# Designing a minibinder against a PF14277 domain protein

The surface our binder covers is a mostly helical patch on a PF14277 domain protein from Oscillospiraceae, with a pair of aromatic side chains bordered by acidic and polar ones. The binder has 94 residues. All structures and changes in binding described here are computed, and none has been confirmed by measurement.

Target sequence: MEYDSFSEGIELGGLRTKNEIKILIGYLLSRLDTPLTREQLDEVICGEELANYFEMSQALSELADNGNVIIKENELIITDKGKKNSETLEHDIPFTVREKAFNAAVRLQTRLRRERENKIQIDRVEKGCNVTLSVVDADDEIMSVKLFVADYDQALAVKERFLEDPVRVYSNIVALLLA

Starting binder: SVEDELKELYEDLAEYALEYKGNEEEVVLAKPVYKEIMRVLKNPENVNWDIALKILKSAIEYFEKKGVGEEFLEVLKEVYKEAKKLVKEYKKEQ

Folding the sequences together gives this model.
Amino acid sequence: MEYDSFSEGIELGGLRTKNEIKILIGYLLSRLDTPLTREQLDEVICGEELANYFEMSQALSELADNGNVIIKENELIITDKGKKNSETLEHDIPFTVREKAFNAAVRLQTRLRRERENKIQIDRVEKGCNVTLSVVDADDEIMSVKLFVADYDQALAVKERFLEDPVRVYSNIVALLLA
Amino acid sequence: SVEDELKELYEDLAEYALEYKGNEEEVVLAKPVYKEIMRVLKNPENVNWDIALKILKSAIEYFEKKGVGEEFLEVLKEVYKEAKKLVKEYKKEQ
């Protein structure tokens, strides 16, 4: 059996390029406050030209197979094992690569948050505000709700509560109406 | 439109990748390429075309590194060349 096919974790050596990619993924997942999705990881790594896409895909699969990462509903969650391995090994990749990847991920997550906030429209009207909330699933708009509120502070409260979990809001409304 | 031409180009590549026959290693490498093409075709209006091009280039580099799939590699190179041209035109229209 070849060592390279059965790496148990993040190691250096014959899988050096793939091991470097594993270390970088672990670094990102350990340091970011918000979990990355698979698509976000792809955009960071490929967009900054930090690794070959297909090698990155294999590295991620191996991290999942050996218990360093859990893939749950397209979110990439680092395990305690993965955190420890990442902390031990992160200095084995250049600081400039780590910094470039981290900054790109932060920029991406900031942009995506802004795009989610644009699913909410607050319009001032004669006696208050109209708040429009939209929920999209699988490219289809599954709910659009327009609410009148008495002032802008109430509109902001509605916006903030909706953004906590838009799908939960949809699900609760459906449950109430079908009850 | 330029977006429609990109979509057609990817549809042609998807058909080729789906029908591609080769040894076990070539088929394993072709599957992720087909999957990426279908991801692009599912929602082409929301595709980050710069990333899509980098992924196509990655596929070319990966087949070259493995030294297999010469016929598929030639198709990938022609598609990449045309896609790069179309993406450049698409960005001008933005």

The target's aromatic pair is Tyr53 and Phe54. The binder meets it with Pro32 and Val33 from helix 2 and with Ile55, Ser58, Ala59 and Tyr62 from helix 3. To one side, binder Ile51 and Lys54 lie against target Cys46; to the other, binder Lys65 forms a salt bridge with target Glu55.

Each round mutates the template, meaning the best design so far. Mutations always refer to the binder.

## 1. Asn43Asp + Lys54Ile

Next to the template, this variant is predicted to bind far worse. In the template, Lys54 lies along target Cys46 and Gly47 and pairs its charge with Glu49, a salt bridge isoleucine cannot make. Asn43 is a loop residue without a stable contact. The variant has no reliable pose, so the lost charge pair is only a plausible cause. The template stays.

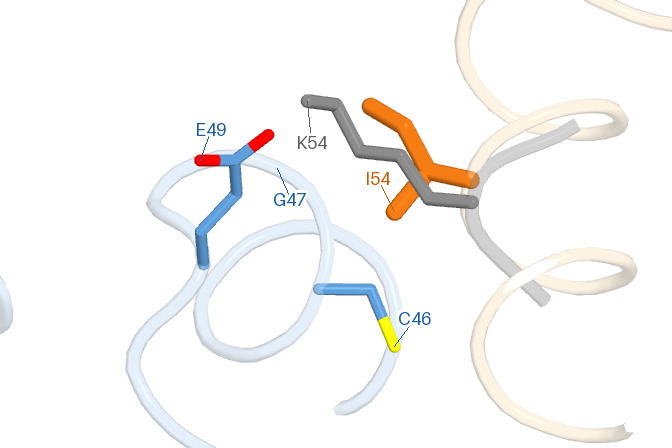
Lys54Ile laid onto the template's pose near target Cys46, Gly47 and Glu49, with the old side chain gray, the new one orange and target residues blue. The close-ups each come from a single predicted structure, whose polar contacts are dashed; the discussion ignores those that don't recur across predictions.

## 2. Lys54Tyr + Ile55Ala + Glu61Gln

The predicted binding outlook is about neutral, but the binder sits differently. Tyr54 rests against target Glu55 and hydrogen-bonds to it. Ala55 only grazes target Asn52 and Phe54, where isoleucine leaned on both aromatic rings, and position 61 trades a glancing contact with Asn52 for one with Lys18. The new arrangement offers no clear gain, so the template stays.

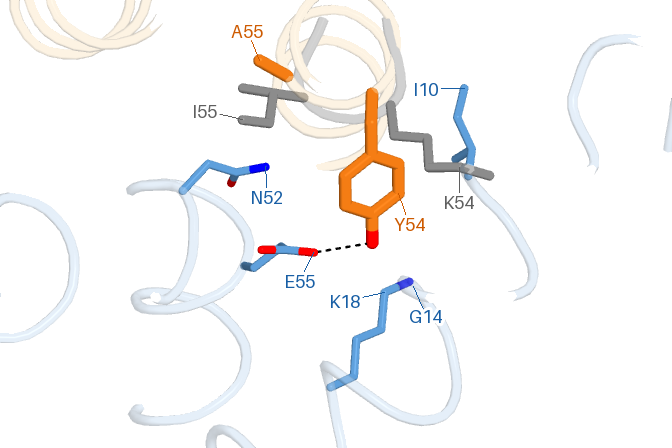
Lys54Tyr and Ile55Ala, with the old binder laid onto the new pose, near target Lys18, Asn52 and Glu55.

## 3. Pro32Lys + Glu61Ser + Tyr62Met

Following these mutations, the binder is expected to bind less tightly. Lys32 still touches target Phe54. Tyr62, however, had covered Phe54 and Glu55 and hydrogen-bonded to Gln58, whereas Met62 meets Phe6. Ser61 reaches target Ser5 and Glu8, and Ile51 gains Asp42 and Tyr53, but Lys65 loses its salt bridge. The new contacts apparently do not repay the losses, and the variant is dropped.

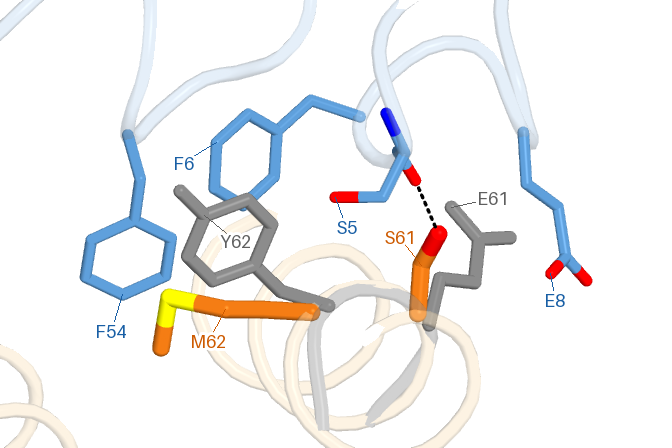
Tyr62Met and Glu61Ser, with the old binder laid onto the new pose, near target Ser5, Phe6, Glu8 and Phe54.

## 4. Pro32Phe + Arg39His + Tyr62Asn

With these mutations, the target is predicted to find a far looser partner, and no trustworthy pose emerges. Two neighbors of target Phe54 change at once: Pro32 becomes bulky and Tyr62 loses its ring. Arg39 only brushed target Glu39. Removing the tyrosine may matter, as in round 3, but neither round isolates it. We keep the template.

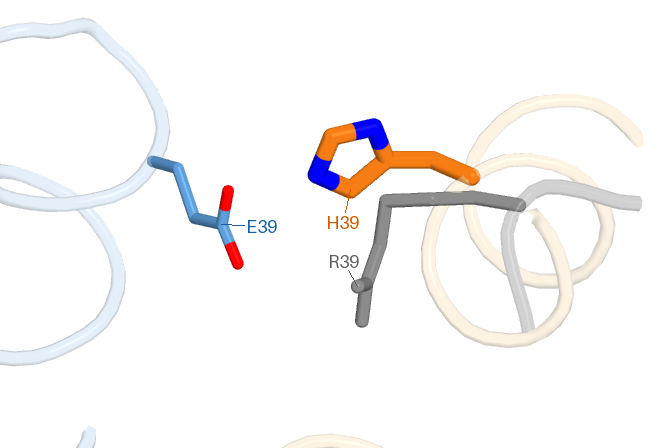
Arg39His laid onto the template's pose beside target Glu39.

## 5. Asn43Arg + Ser58Lys + Glu61Arg

Compared with the template, this variant is computed to bind far worse and is discarded. Ser58 nestles against target Tyr53 and Phe54, hydrogen-bonding to the Tyr53 backbone and making a backbone hydrogen bond to Asn52. A long lysine probably fits poorly in such close quarters. Positions 43 and 61 had little or no contact, though without a dependable pose they cannot be excused.

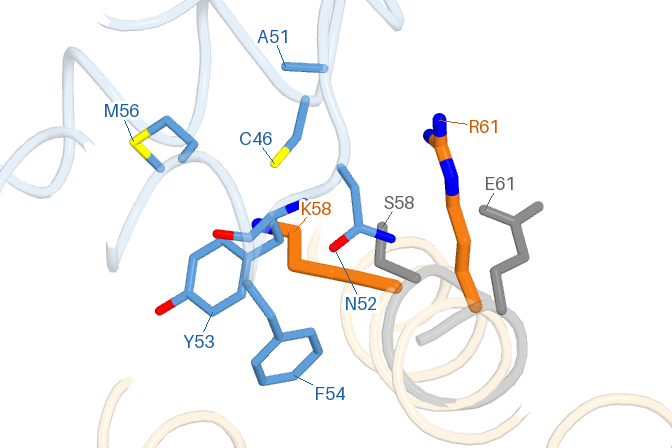
Ser58Lys and Glu61Arg laid onto the template's pose near target Asn52, Tyr53 and Phe54.

## 6. Val33Pro + Asn48Ser + Ser58Ala

The computed outlook is strongly negative, with no settled pose. Alanine is small enough for position 58 but lacks serine's hydrogen-bonding hydroxyl. Proline replaces a valine that touched target Phe54, and may also distort helix 2. Either could explain the result; Asn48 merely skimmed target Glu43. The template is unchanged.

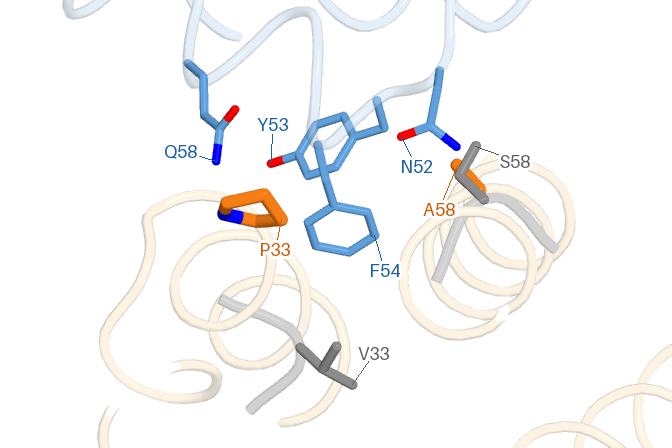
Ser58Ala and Val33Pro laid onto the template's pose near target Asn52, Tyr53, Phe54 and Gln58.

## 7. Ile51Asp + Ile55Met + Tyr62Gln

After these mutations, the binder is predicted to hold the target less tightly, and in a different pose. Ile51 lay against target Glu43 and Cys46, while Asp51 makes no lasting contact, perhaps because this acidic region repels it. Met55 keeps target Phe54 but swaps Tyr53 for Asn52. Gln62 also keeps Phe54 and hydrogen-bonds to Ser57 instead of Gln58. Nothing is carried forward.

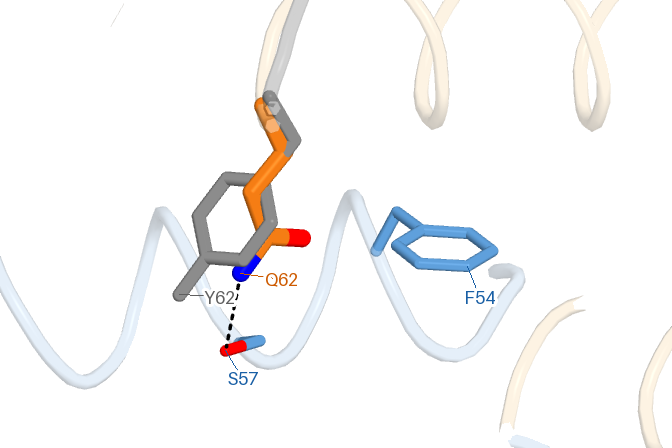
Tyr62Gln, with the old binder laid onto the new pose, near target Phe54 and Ser57.

## 8. Asp12Glu + Ile51Leu

The target is expected to find this a much looser partner, and the complex cannot be modelled with confidence. Both mutations are conservative. Asp12, in helix 1, had no stable contact, and leucine retains the nonpolar character of Ile51 beside target Glu43 and Cys46. The contacts do not explain the drop. The template stays.

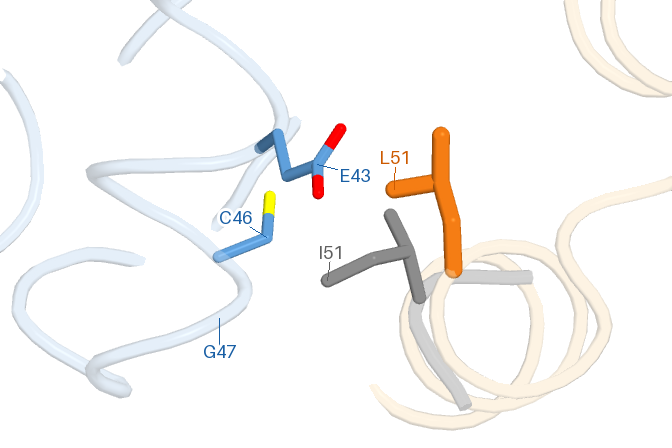
Ile51Leu laid onto the template's pose near target Glu43, Cys46 and Gly47.

## 9. Asn43His + Ala59Tyr

Next to the template, this variant is predicted to bind far worse, without a credible pose. Ala59 already touches target Phe54 with just a methyl group, so a tyrosine ring may have nowhere to go. Loop position 43 made no steady contact, but its share cannot be separated. Both mutations are discarded.

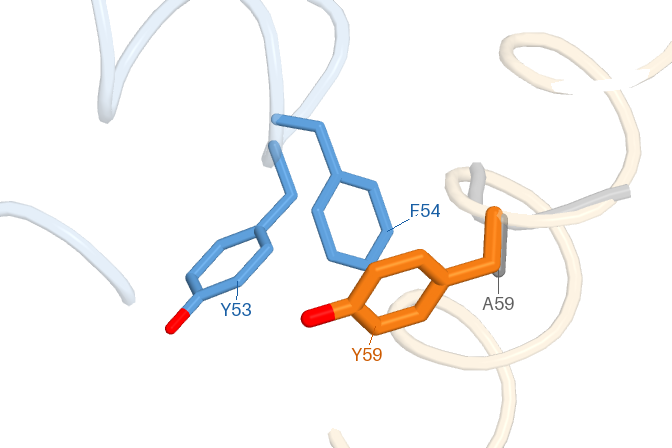
Ala59Tyr laid onto the template's pose near target Tyr53 and Phe54.

## 10. Lys54Ser + Ser58Thr + Ala59Ile

The predicted outlook is strongly negative, and the pose is uncertain. Serine gives up the lysine's salt bridge to target Glu49. Threonine keeps a hydroxyl at position 58, but both it and Ile59 add branched bulk where small residues met Phe54. Crowding is a reasonable inference. We keep the template.

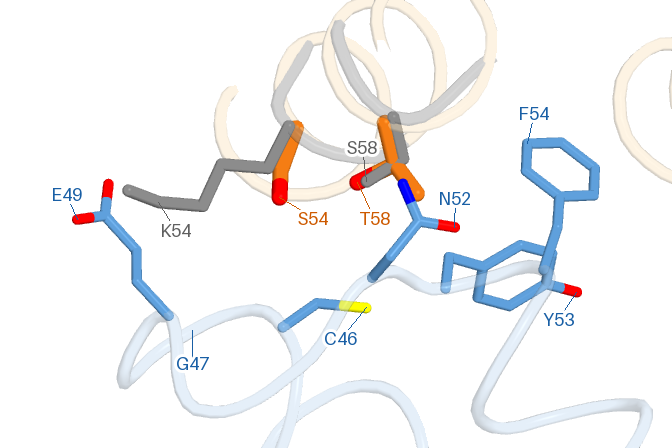
Ser58Thr and Lys54Ser laid onto the template's pose near target Cys46, Glu49, Asn52, Tyr53 and Phe54.

## 11. Val40Gln + Ile55Leu

Following these mutations, the binder is expected to bind more tightly. Val40, in helix 2, had no stable contact, whereas the longer, polar glutamine hydrogen-bonds to target Asp42 and Tyr53. Leu55 covers Tyr53 and Phe54 as isoleucine did, and Ile51 now also meets Asp42 and Tyr53. The new hydrogen bonds may help, though neither mutation is tested alone. This variant becomes the template.

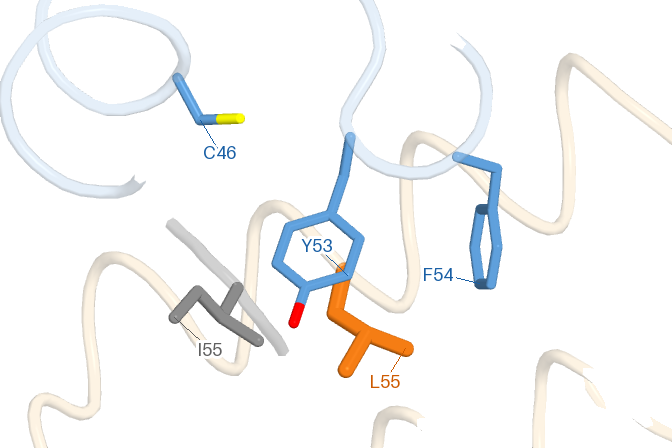
Ile55Leu near target Cys46, Tyr53 and Phe54.

## 12. Glu36Asp + Asn48Tyr

With these mutations, the target is predicted to find a far looser partner, with no reliable pose. In the template, Glu36 forms a salt bridge with target Arg38, hydrogen-bonds to Tyr53 and Ser57, and lies over the aromatic pair. The shorter aspartate may hold its charge awkwardly close to those rings. Alternatively, tyrosine may crowd loop position 48, which only brushed target Glu43. The template stays.

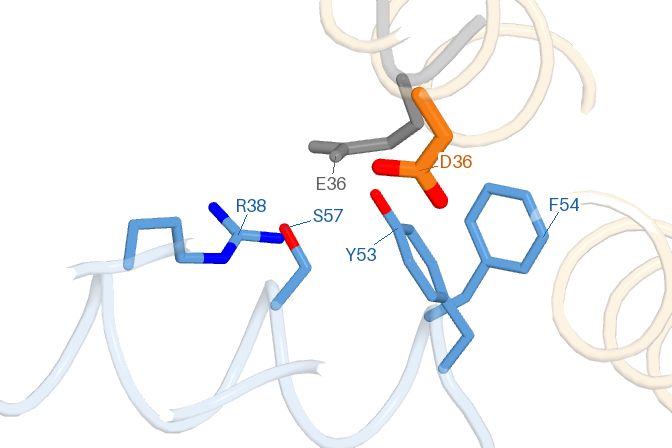
Glu36Asp laid onto the template's pose near target Arg38, Tyr53, Phe54 and Ser57.

## 13. Glu36Ala + Leu55Ile + Val79Thr

Against the template, this variant is computed to bind better, and it takes over. Ala36 gives up the glutamate's polar bonds but still touches target Tyr53 and Phe54, suggesting that a small nonpolar group suits this spot. The restored Ile55 covers the same rings, and Thr79, in helix 4, has no steady contact. Lys54 gains a hydrogen bond to the target's Gly47 backbone.

Notice that Gln40 loses its hydrogen bonds and Ile51 loses target Asp42. Contacts that accompany one improvement can vanish in the next.

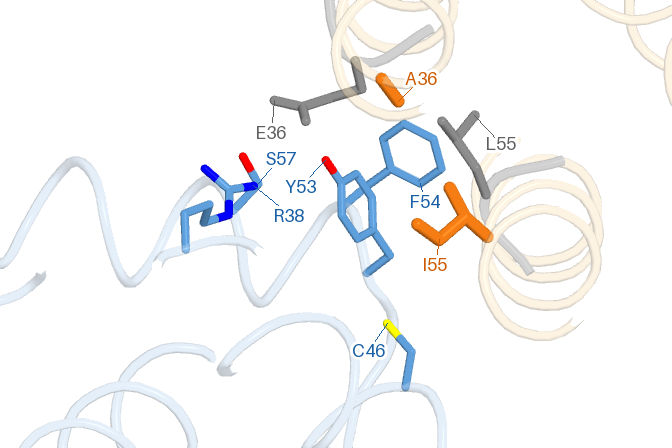
Glu36Ala and Leu55Ile near target Arg38, Cys46, Tyr53, Phe54 and Ser57.

## 14. Lys54Ile + Ser58Asn

The computed outlook is strongly negative, and no convincing pose is found. Isoleucine has no side-chain donor for the target's Gly47 backbone. Asparagine can hydrogen-bond, but may be too large for serine's place against target Asn52, Tyr53 and Phe54. Neither mutation is kept.

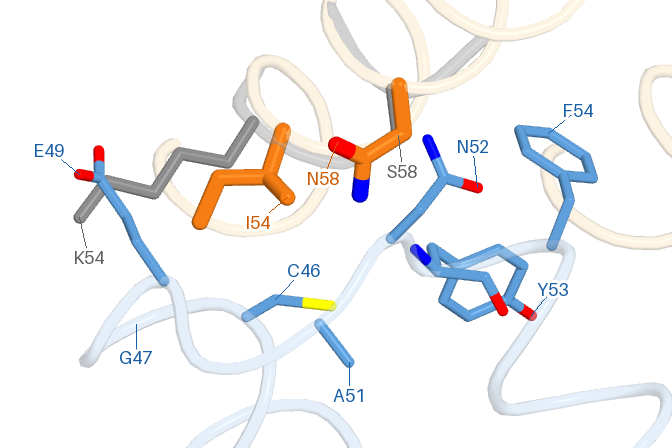
Ser58Asn and Lys54Ile laid onto the template's pose near target Gly47, Asn52, Tyr53 and Phe54.

## 15. Lys54Tyr + Ser58Tyr

After these mutations, the binder is predicted to bind much less tightly, with its position unresolved. Large rings replace the lysine that reached target Gly47 and the serine tucked against Tyr53. Tyr54 was tolerated in round 2, albeit in another pose, so suspicion falls more on crowding at position 58. The template stays.

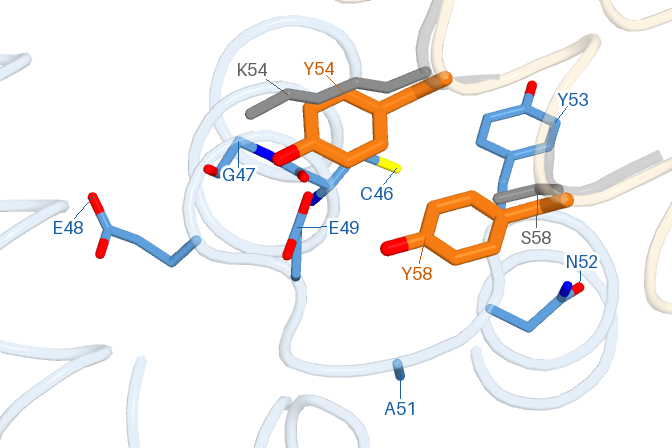
Ser58Tyr and Lys54Tyr laid onto the template's pose near target Gly47, Glu49, Asn52 and Tyr53.

## 16. Pro32Met + Met38Lys + Ile51Leu

The target is expected to find this a tighter partner, and it becomes the template. Met32 keeps target Phe54 and extends to Gln58. Leu51 spans target Asp42, Glu43 and Cys46, where isoleucine in the preceding template met only Glu43. Lys54 now also rests against Glu49, while position 38 has no stable contact before or after.

Broader packing is a plausible reason. Yet Ile51Leu also featured in round 8's steep predicted loss, so its effect cannot be judged apart from its companions.

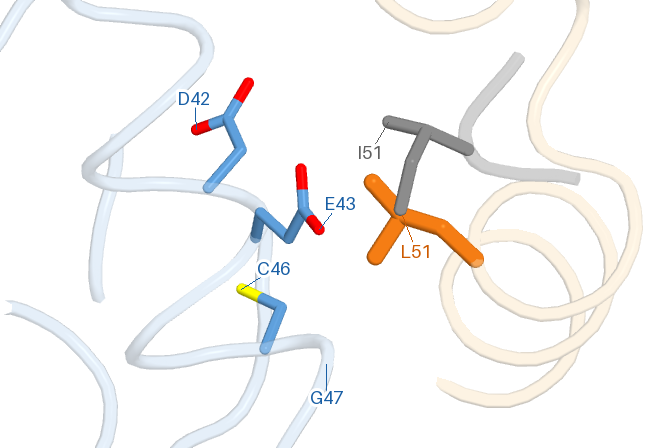
Ile51Leu near target Asp42, Glu43, Cys46 and Gly47.

## 17. Glu8Lys + Glu26Ala + Val28Ala

Next to the template, this variant is predicted to bind about equally well. Position 8 in helix 1 and positions 26 and 28 in helix 2 make no steady contact before or after, which fits the lack of change. We keep the template.

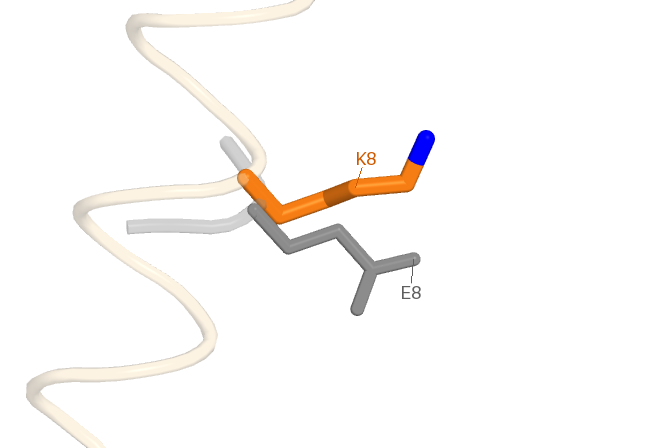
Glu8Lys, with no target residue close enough to be drawn.

## What this target wants from a binder

The best design comes from round 16 and differs from the start by Pro32Met + Glu36Ala + Met38Lys + Val40Gln + Ile51Leu + Val79Thr. It is predicted to bind far better than the starting binder, with a confidently modelled interface.

Final binder: SVEDELKELYEDLAEYALEYKGNEEEVVLAKMVYKAIKRQLKNPENVNWDLALKILKSAIEYFEKKGVGEEFLEVLKETYKEAKKLVKEYKKEQ

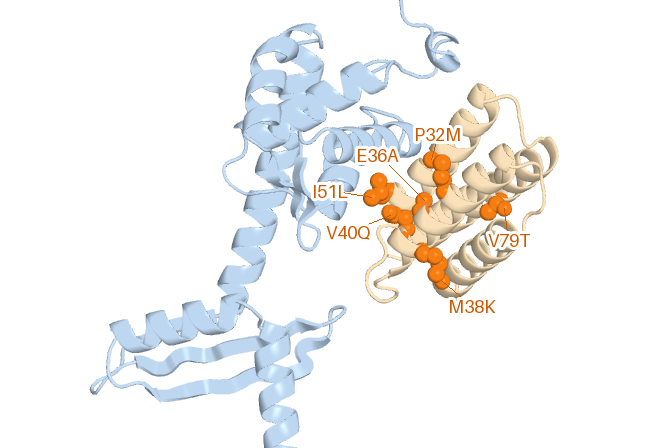
The whole final complex, with the target pale blue, the binder pale orange and side chains that differ from the start as orange spheres.

The predictions favor a close, largely nonpolar fit around target Tyr53 and Phe54. On the binder, that means methionine at 32, valine at 33, alanines at 36 and 59, and isoleucine or leucine at 55. Ser58 supplies a small hydrogen-bonding side chain, and every variant replacing it is predicted to bind far worse. Tyr62 both covers target Phe54 and hydrogen-bonds to Gln58, and every variant without it also falls behind.

Around this center, the predictions favor an aliphatic residue at binder position 51, against target Asp42, Glu43 and Cys46. Basic residues suit the acidic rim: binder Lys54 hydrogen-bonds to the Gly47 backbone beside Glu49, Lys65 pairs with Glu55, and Arg39 pairs with Glu39, despite lying near the like charge of target Arg38.

They argue against added bulk at binder positions 58 and 59, aspartate at 36 or 51, proline at 33, and loss of the ring at 62. Because every round combines mutations, these preferences are inferences from patterns, not isolated effects.